Mutating an antibody Fv against a cupin domain-containing protein

The target was a cupin domain-containing protein, whose residues appear without a prefix: MQAFGDYTVVSHHEFPECSLRVLRLEPGQEVAPHYHAHCAQSYLALDGSVEVRVGEVRTVLAPGQAQRVPTGQVHGIRPVGGPATVLSVSVPPLRADDHFPIGAATGEVVSRE

The starting Fv, numbered sequentially along its heavy (H:) and light (L:) chains, was: VH: EVQLVESGGGLVQPGGSLRLSCAASGFTASKTWIHWVRQAPGKGLEWVASILAAPGLIYYADSVKGRFTISADTSKNTAYLQMNSLRAEDTAVYYCARVSLYWGDDPYIRRDYWGQGTLVTVSS VL: DIQMTQSPSSLSASVGDRVTITCRASQSIDDALAWYQQKPGKAPKLLIYSATTLQSGVPSRFSGSRSGTDFTLTISSLQPEDFATYYCQQSYDQPYTFGQGTKVEIK

In silico complex, binder last:
Amino acid sequence: MQAFGDYTVVSHHEFPECSLRVLRLEPGQEVAPHYHAHCAQSYLALDGSVEVRVGEVRTVLAPGQAQRVPTGQVHGIRPVGGPATVLSVSVPPLRADDHFPIGAATGEVVSRE
Amino acid sequence: EVQLVESGGGLVQPGGSLRLSCAASGFTASKTWIHWVRQAPGKGLEWVASILAAPGLIYYADSVKGRFTISADTSKNTAYLQMNSLRAEDTAVYYCARVSLYWGDDPYIRRDYWGQGTLVTVSS
Amino acid sequence: DIQMTQSPSSLSASVGDRVTITCRASQSIDDALAWYQQKPGKAPKLLIYSATTLQSGVPSRFSGSRSGTDFTLTISSLQPEDFATYYCQQSYDQPYTFGQGTKVEIK
Repeated sequence: MQAFGDYTVVSHHEFPECSLRVLRLEPGQEVAPHYHAHCAQSYLALDGSVEVRVGEVRTVLAPGQAQRVPTGQVHGIRPVGGPATVLSVSVPPLRADDHFPIGAATGEVVSRE
Repeated sequence: EVQLVESGGGLVQPGGSLRLSCAASGFTASKTWIHWVRQAPGKGLEWVASILAAPGLIYYADSVKGRFTISADTSKNTAYLQMNSLRAEDTAVYYCARVSLYWGDDPYIRRDYWGQGTLVTVSS
Repeated sequence: DIQMTQSPSSLSASVGDRVTITCRASQSIDDALAWYQQKPGKAPKLLIYSATTLQSGVPSRFSGSRSGTDFTLTISSLQPEDFATYYCQQSYDQPYTFGQGTKVEIK
């Protein structure tokens, strides 16, 4: 059994105040543990259910439910019970260079490729 | 195998300066959160400052903002707390700590690593 | 900042007693709460994280619970080694604030 860090970005929208991403997660896919240094995020389940981990807290979101991610907090997402679609809102807008993966076994920032 | 050792405490006069060191082993200090927590004699724990040096997130308590500077030296695997304009109320044992979340397990595991502390006394 | 109001500030108890310590957060922090034990001259020791998760090696007589923004540490049957000061700390958002502490003393 192998968990993947892959997911599909269905859409990305950038505004002066925030960025929006619609993510699709199939079973076995995930948003792997990471953090952002320059934005806070919110995740909202649009279809299906997701487990969102934020720091030491784990929450399952049903459609219509949301979870805040403070700046600098490690977080990740996995689908629960089937495929899921999630809205990600970043405030201020997510920067291309603002994604810092965490080694699951070390708890340390992973060096960029 | 993870260890944190504080050093640099001592007696200093009000208005003076002192630099504390938190030497880390068993992990890369610049790639994880390092925290300074202090405890005045007979008092409770007070968070002071935090750093994640890669990429450079730094937070301070209001009580020390503008006077204390937290930093890290990757080549020495050491975090520092530079304390300037010291006051009597800064007298405390200063601990450094690493709080780590290990996400390889389900559920994840949290581990704390604390040093033994270094005493700073600010007195005339 | 998130304020953590811990009570009582101290208590006296006998070996075998059930002891309850509470913390209230000034806002929602989900389950992002830790409990520490500290003995004189020692660094704090993590007992519980994520409000209810017992740290490895911590005796099962310790437990944590949450109701909204109210958090409770319970020692089901106090032992001689449990006489110490206990702190809660929120891990939800910076600054990661502590409660004021609860000193548990022998009656």

All structures and binding outcomes described here were computed predictions, not measurements.

Round 1. With H:G104→D and H:D106→Y, predicted affinity was far lower than for the starting design. In CDR-H3, the glycine had made no steady contact, while the aspartate had formed salt bridges with the target's R53 and R58. Tyrosine could not supply that charge, but the complex was too uncertain to establish a cause.

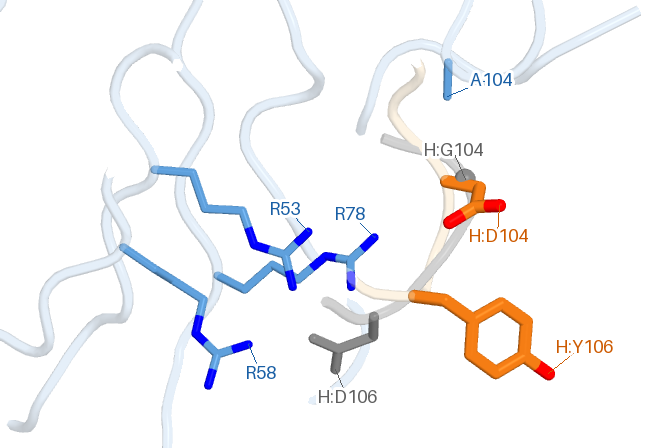
H:G104→D and H:D106→Y near R53, R58, R78 and A104, with old side chains gray, new ones orange and target residues blue. Dashes in these pictures mark polar contacts in a single prediction; the text counts only contacts that most of the models share.

Round 2. H:P107→Y and L:D31→N were expected to give a weaker binder than the starting design. The CDR-H3 proline had lacked a steady partner, and tyrosine only grazed R53 and R58. In CDR-L1, asparagine kept little of the aspartate's packing against V57. H:W103 also lost its packing with A104, and these losses may have outweighed new contacts by H:D106 and H:R110.

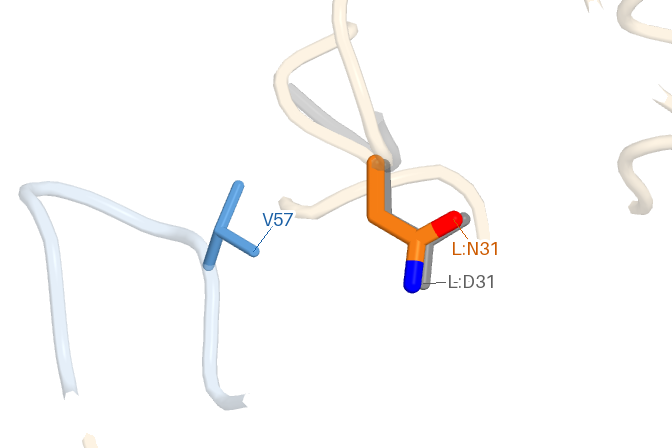
L:D31→N beside target V57.

Round 3. H:G104→M with L:D93→W lowered predicted affinity sharply. The CDR-L3 aspartate had paired with R68 and rested against P70. Removing its charge, or adding bulk there or at the previously unengaged H:104, could have been responsible, but no reliable binding geometry emerged.

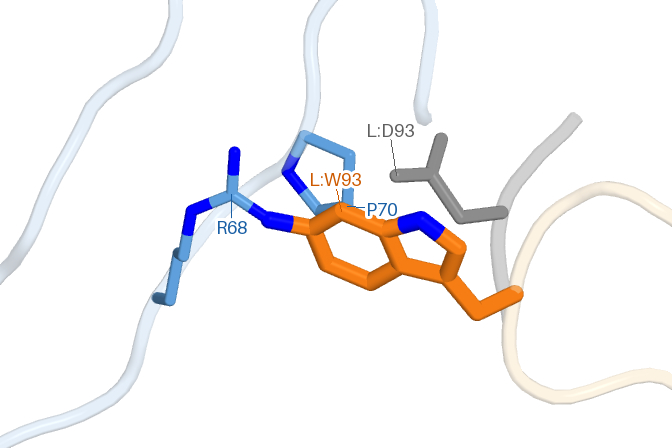
L:D93→W beside target R68 and P70.

Round 4. The design carrying L:S50→F and L:Y92→I was expected to be a much weaker binder. The CDR-L2 serine had lain against E56 and hydrogen-bonded to its backbone, while the backbone of L:Y92 had bonded to Q73. Phenylalanine may have crowded E56, although the mutant could not be placed with confidence.

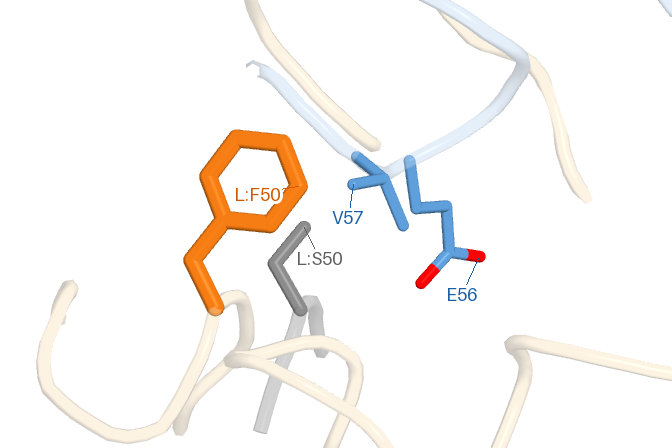
L:S50→F beside target E56 and V57.

Round 5. Together, H:A29→V, H:L101→I, H:G104→D and L:D93→E raised predicted affinity, and all four were carried forward in the best design so far. Unlike glycine, H:D104 packed against A104 and shared a backbone hydrogen bond with it. Isoleucine preserved the packing against G55 and E56, glutamate kept the R68 salt bridge and P70 contact, and H:29 in CDR-H1 still had no steady partner. L:Y92 also gained packing against P70. No single mutation could be credited, but H:D104, also present in round 1, was evidently tolerated in this combination.

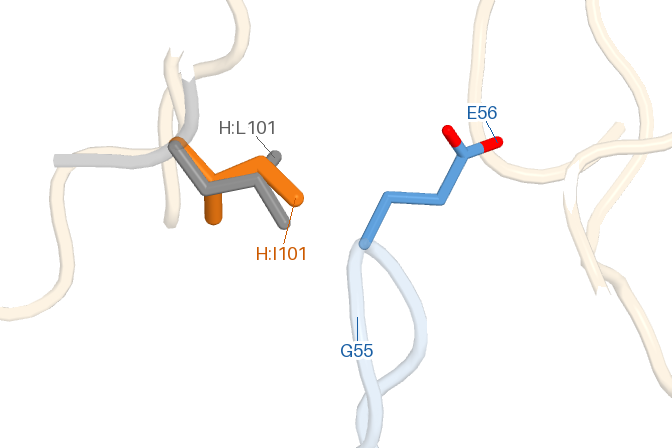
H:L101→I beside target G55 and E56.

Round 6. After H:Y59→S and L:E93→R, predicted affinity fell far below that of the best design so far. The CDR-H2 tyrosine had only brushed T71, whereas the glutamate had paired with R68. Repulsion between two arginines was a plausible cause, though there was no dependable structure to confirm it.

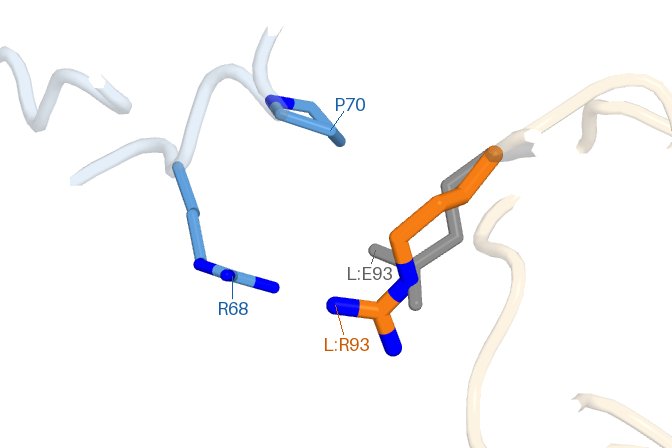
L:E93→R beside target R68 and P70.

Round 7. H:D106→Y and L:D31→G were expected to make a stronger binder, and both were kept. The salt bridge from H:106 to R58 gave way to a glancing contact, as did the packing of L:31 against V57, while H:K31 regained a hydrogen bond to S111. These contacts did not readily explain the gain, but a negative charge at H:106 appeared dispensable.

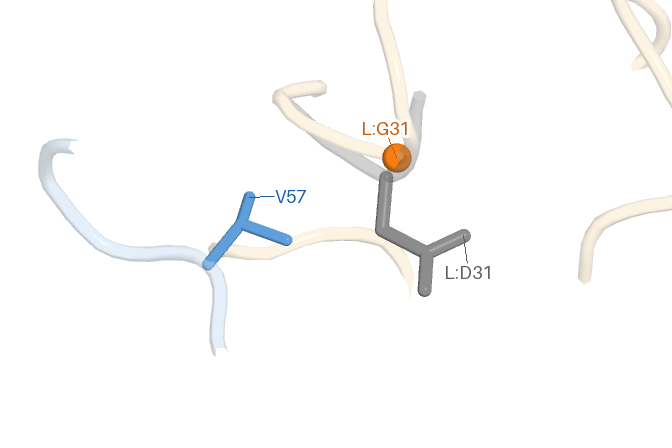
L:D31→G beside target V57.

Round 8. H:D104→L combined with L:Y92→Q gave a much lower predicted affinity. Leucine packed against A104 and A105, where aspartate had only skimmed A104 in the preceding best design. Glutamine retained the P70 contact and the backbone bond to Q73, but lost the tyrosine's hydrogen bond to R68. The extra packing apparently failed to compensate, although neither mutation was tested alone.

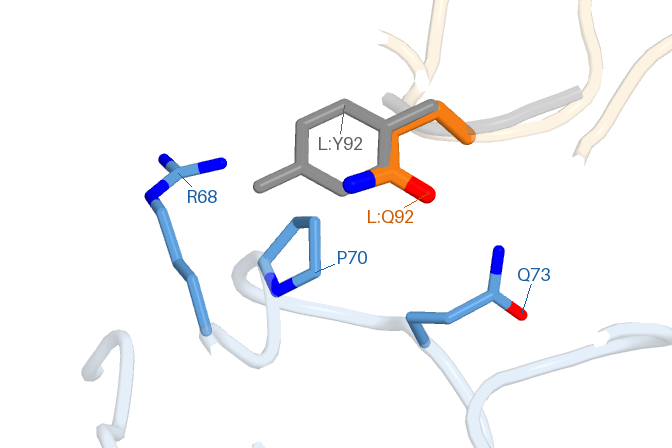
L:Y92→Q among target R68, P70 and Q73.

Round 9. The CDR-H3 mutations H:I101→W and H:I109→D were expected to weaken binding. Tryptophan touched the same G55, E56 and V74 as isoleucine, so its bulk reached no new partner. Aspartate replaced faint contacts with E56 and R58 by a salt bridge to R58. The contacts left the decline unexplained, though the cost of stripping water from charged groups can cancel the benefit of pairing them.

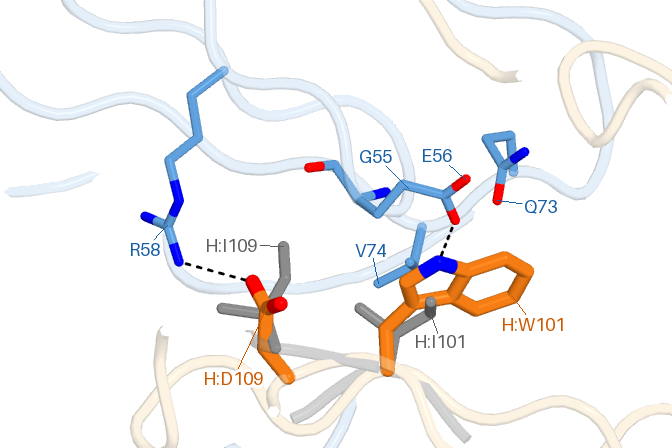
H:I101→W and H:I109→D near target G55, E56, R58 and V74.

Round 10. With L:S50→A and L:Y96→R, predicted affinity was lower. Alanine stayed against E56 but lacked the hydroxyl that had bonded to its backbone. In CDR-L3, arginine traded the tyrosine's slight contact with Q73 for a salt bridge to E108, and the Fv shifted on the target. H:T32, H:W33 and H:I101 gained contacts with G107 or E108, while H:T28 lost its backbone bond to E108 and H:K31 released V109. The new salt bridge thus seemed to come at the expense of established contacts.

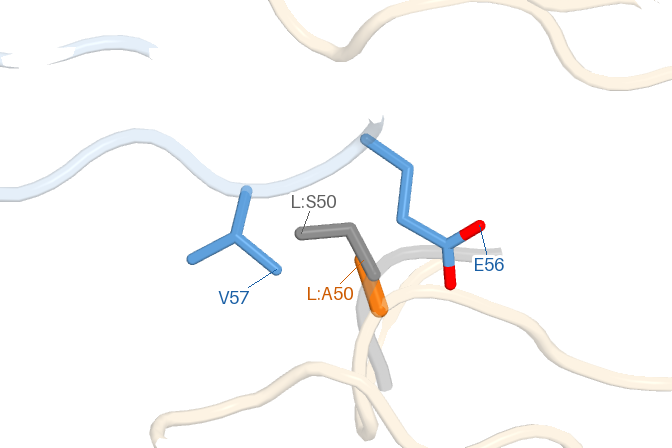
L:S50→A beside target E56 and V57.

Round 11. H:A54→V and L:D30→S brought a higher predicted affinity and joined the best design so far. In CDR-H2, valine kept the backbone bond to Y35 and added packing against F100 and V109, nonpolar partners suited to its branched side chain. Serine in CDR-L1 bonded to Q67, as aspartate had. Elsewhere, H:D104 and L:Y92 gained bonds to the backbones of A104 and R68, respectively, and H:P55 lost its packing with Y35. Better hydrophobic packing may have contributed, but the two mutations were not separated.

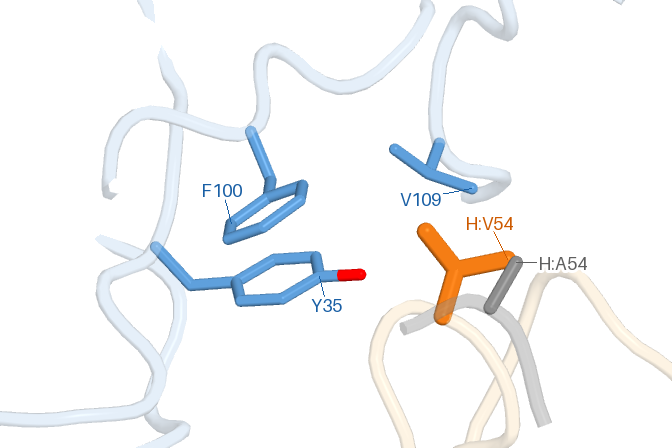
H:A54→V among target Y35, F100 and V109.

Round 12. A design with H:V54→K, H:I101→V, H:D104→G and L:S91→Y was expected to be a far weaker binder. Lysine gave up the packing against F100 and V109, and the shorter valine at H:101 no longer reached G55. Glycine lost the contacts with A104 and A105, merely grazing R53 and R78. Tyrosine in CDR-L3 kept the serine's bonds to E56 and Q73 and packed against E56, but L:S50 lost part of its hold on that residue. Any of these changes could have mattered.

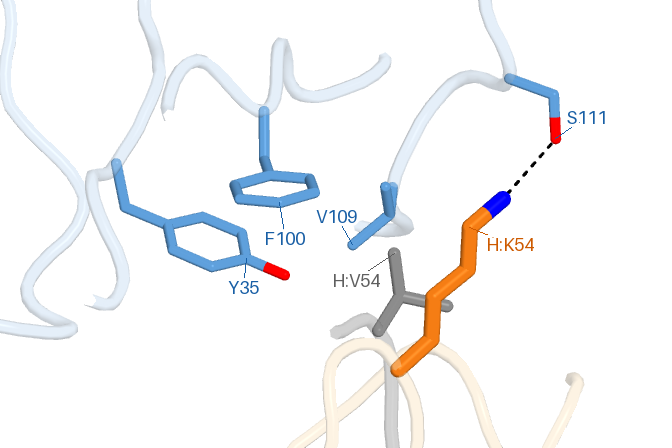
H:V54→K near target Y35, F100, V109 and S111.

Round 13. H:R110→G and L:Y92→K sent predicted affinity far lower. The CDR-H3 arginine had formed a salt bridge with E56, and the tyrosine had packed against the target's V54 and P70 and bonded to the R68 backbone. Glycine could not pair with E56, and lysine may have been repelled by R68, but the prediction offered no trustworthy arrangement to inspect.

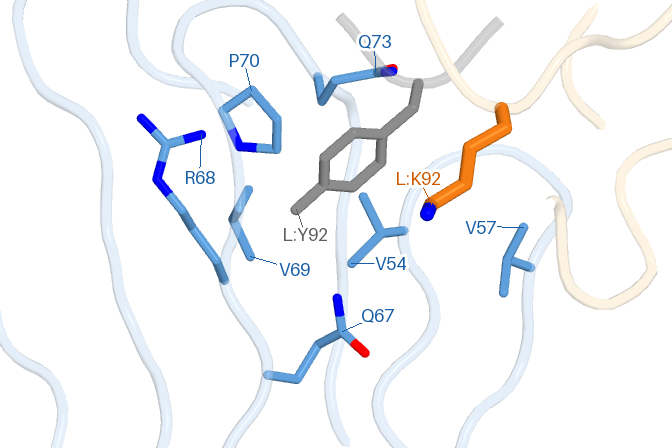
L:Y92→K near target V54, R68, P70 and Q73.

Round 14. Introducing H:K31→G and L:E93→A was expected to yield a weaker binder. The CDR-H1 lysine had packed along E108 and V109 and shared a backbone bond with V109, whereas glycine made only marginal contact. Alanine still met P70 but could not pair with R68. H:Y102 and L:S50 also lost packing against A105 and E56, respectively, suggesting a wider loosening.

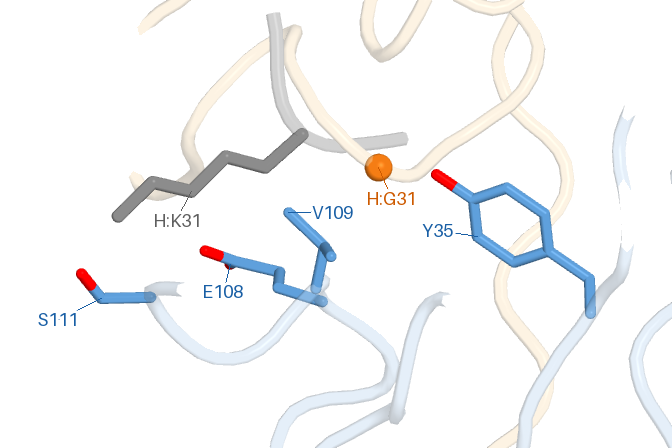
H:K31→G near target Y35, E108, V109 and S111.

Round 15. H:Y106→N with L:S91→D lowered predicted affinity. In the best design so far, the tyrosine packed against R58 and hydrogen-bonded to it, but asparagine found no steady partner. Aspartate kept the backbone bond to Q73 while replacing the serine's bond to E56 with a nearby negative charge, probably a repulsive one. H:V54 and H:K31 lost packing as well.

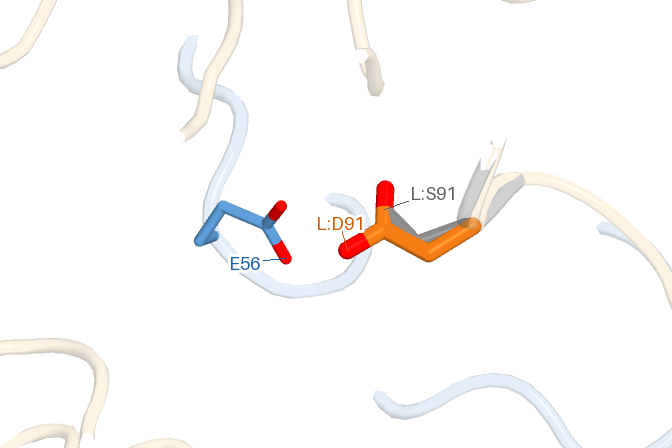
L:S91→D beside target E56.

The best design overall came from round 11 and had a far higher predicted affinity than the start, with a confidently modelled interface. It carried H:A29→V, H:A54→V, H:L101→I, H:G104→D, H:D106→Y, L:D30→S, L:D31→G and L:D93→E: VH: EVQLVESGGGLVQPGGSLRLSCAASGFTVSKTWIHWVRQAPGKGLEWVASILAVPGLIYYADSVKGRFTISADTSKNTAYLQMNSLRAEDTAVYYCARVSIYWDDYPYIRRDYWGQGTLVTVSS VL: DIQMTQSPSSLSASVGDRVTITCRASQSISGALAWYQQKPGKAPKLLIYSATTLQSGVPSRFSGSRSGTDFTLTISSLQPEDFATYYCQQSYEQPYTFGQGTKVEIK

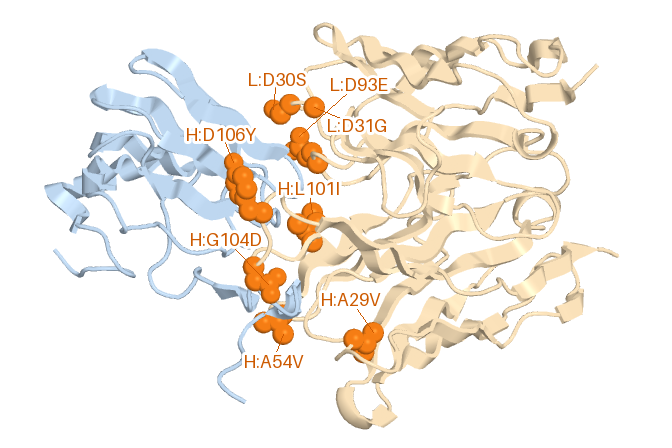
The final complex, with the target pale blue, the binder pale orange and side chains that differ from the start as orange spheres.

The predictions favored a binder that met the target's E56 with a positive charge at H:110 and small hydroxyl side chains at L:50 and L:91. Around R68 and P70, they favored tyrosine at L:92 and an acidic residue at L:93. The preferred heavy chain had valine at H:54 against F100 and V109, lysine at H:31 along E108 and V109, isoleucine at H:101, aspartate at H:104 and tyrosine at H:106. H:W103, never mutated, packed broadly against P33, R53, V74, H75 and A104.

Because mutations always came in groups, these preferences remained inferences. Designs were disfavored when they placed like charges beside E56 or R68, stripped those residues of their partners, or shortened well-packed side chains at H:31 or H:106. A new salt bridge was no guarantee of higher predicted affinity.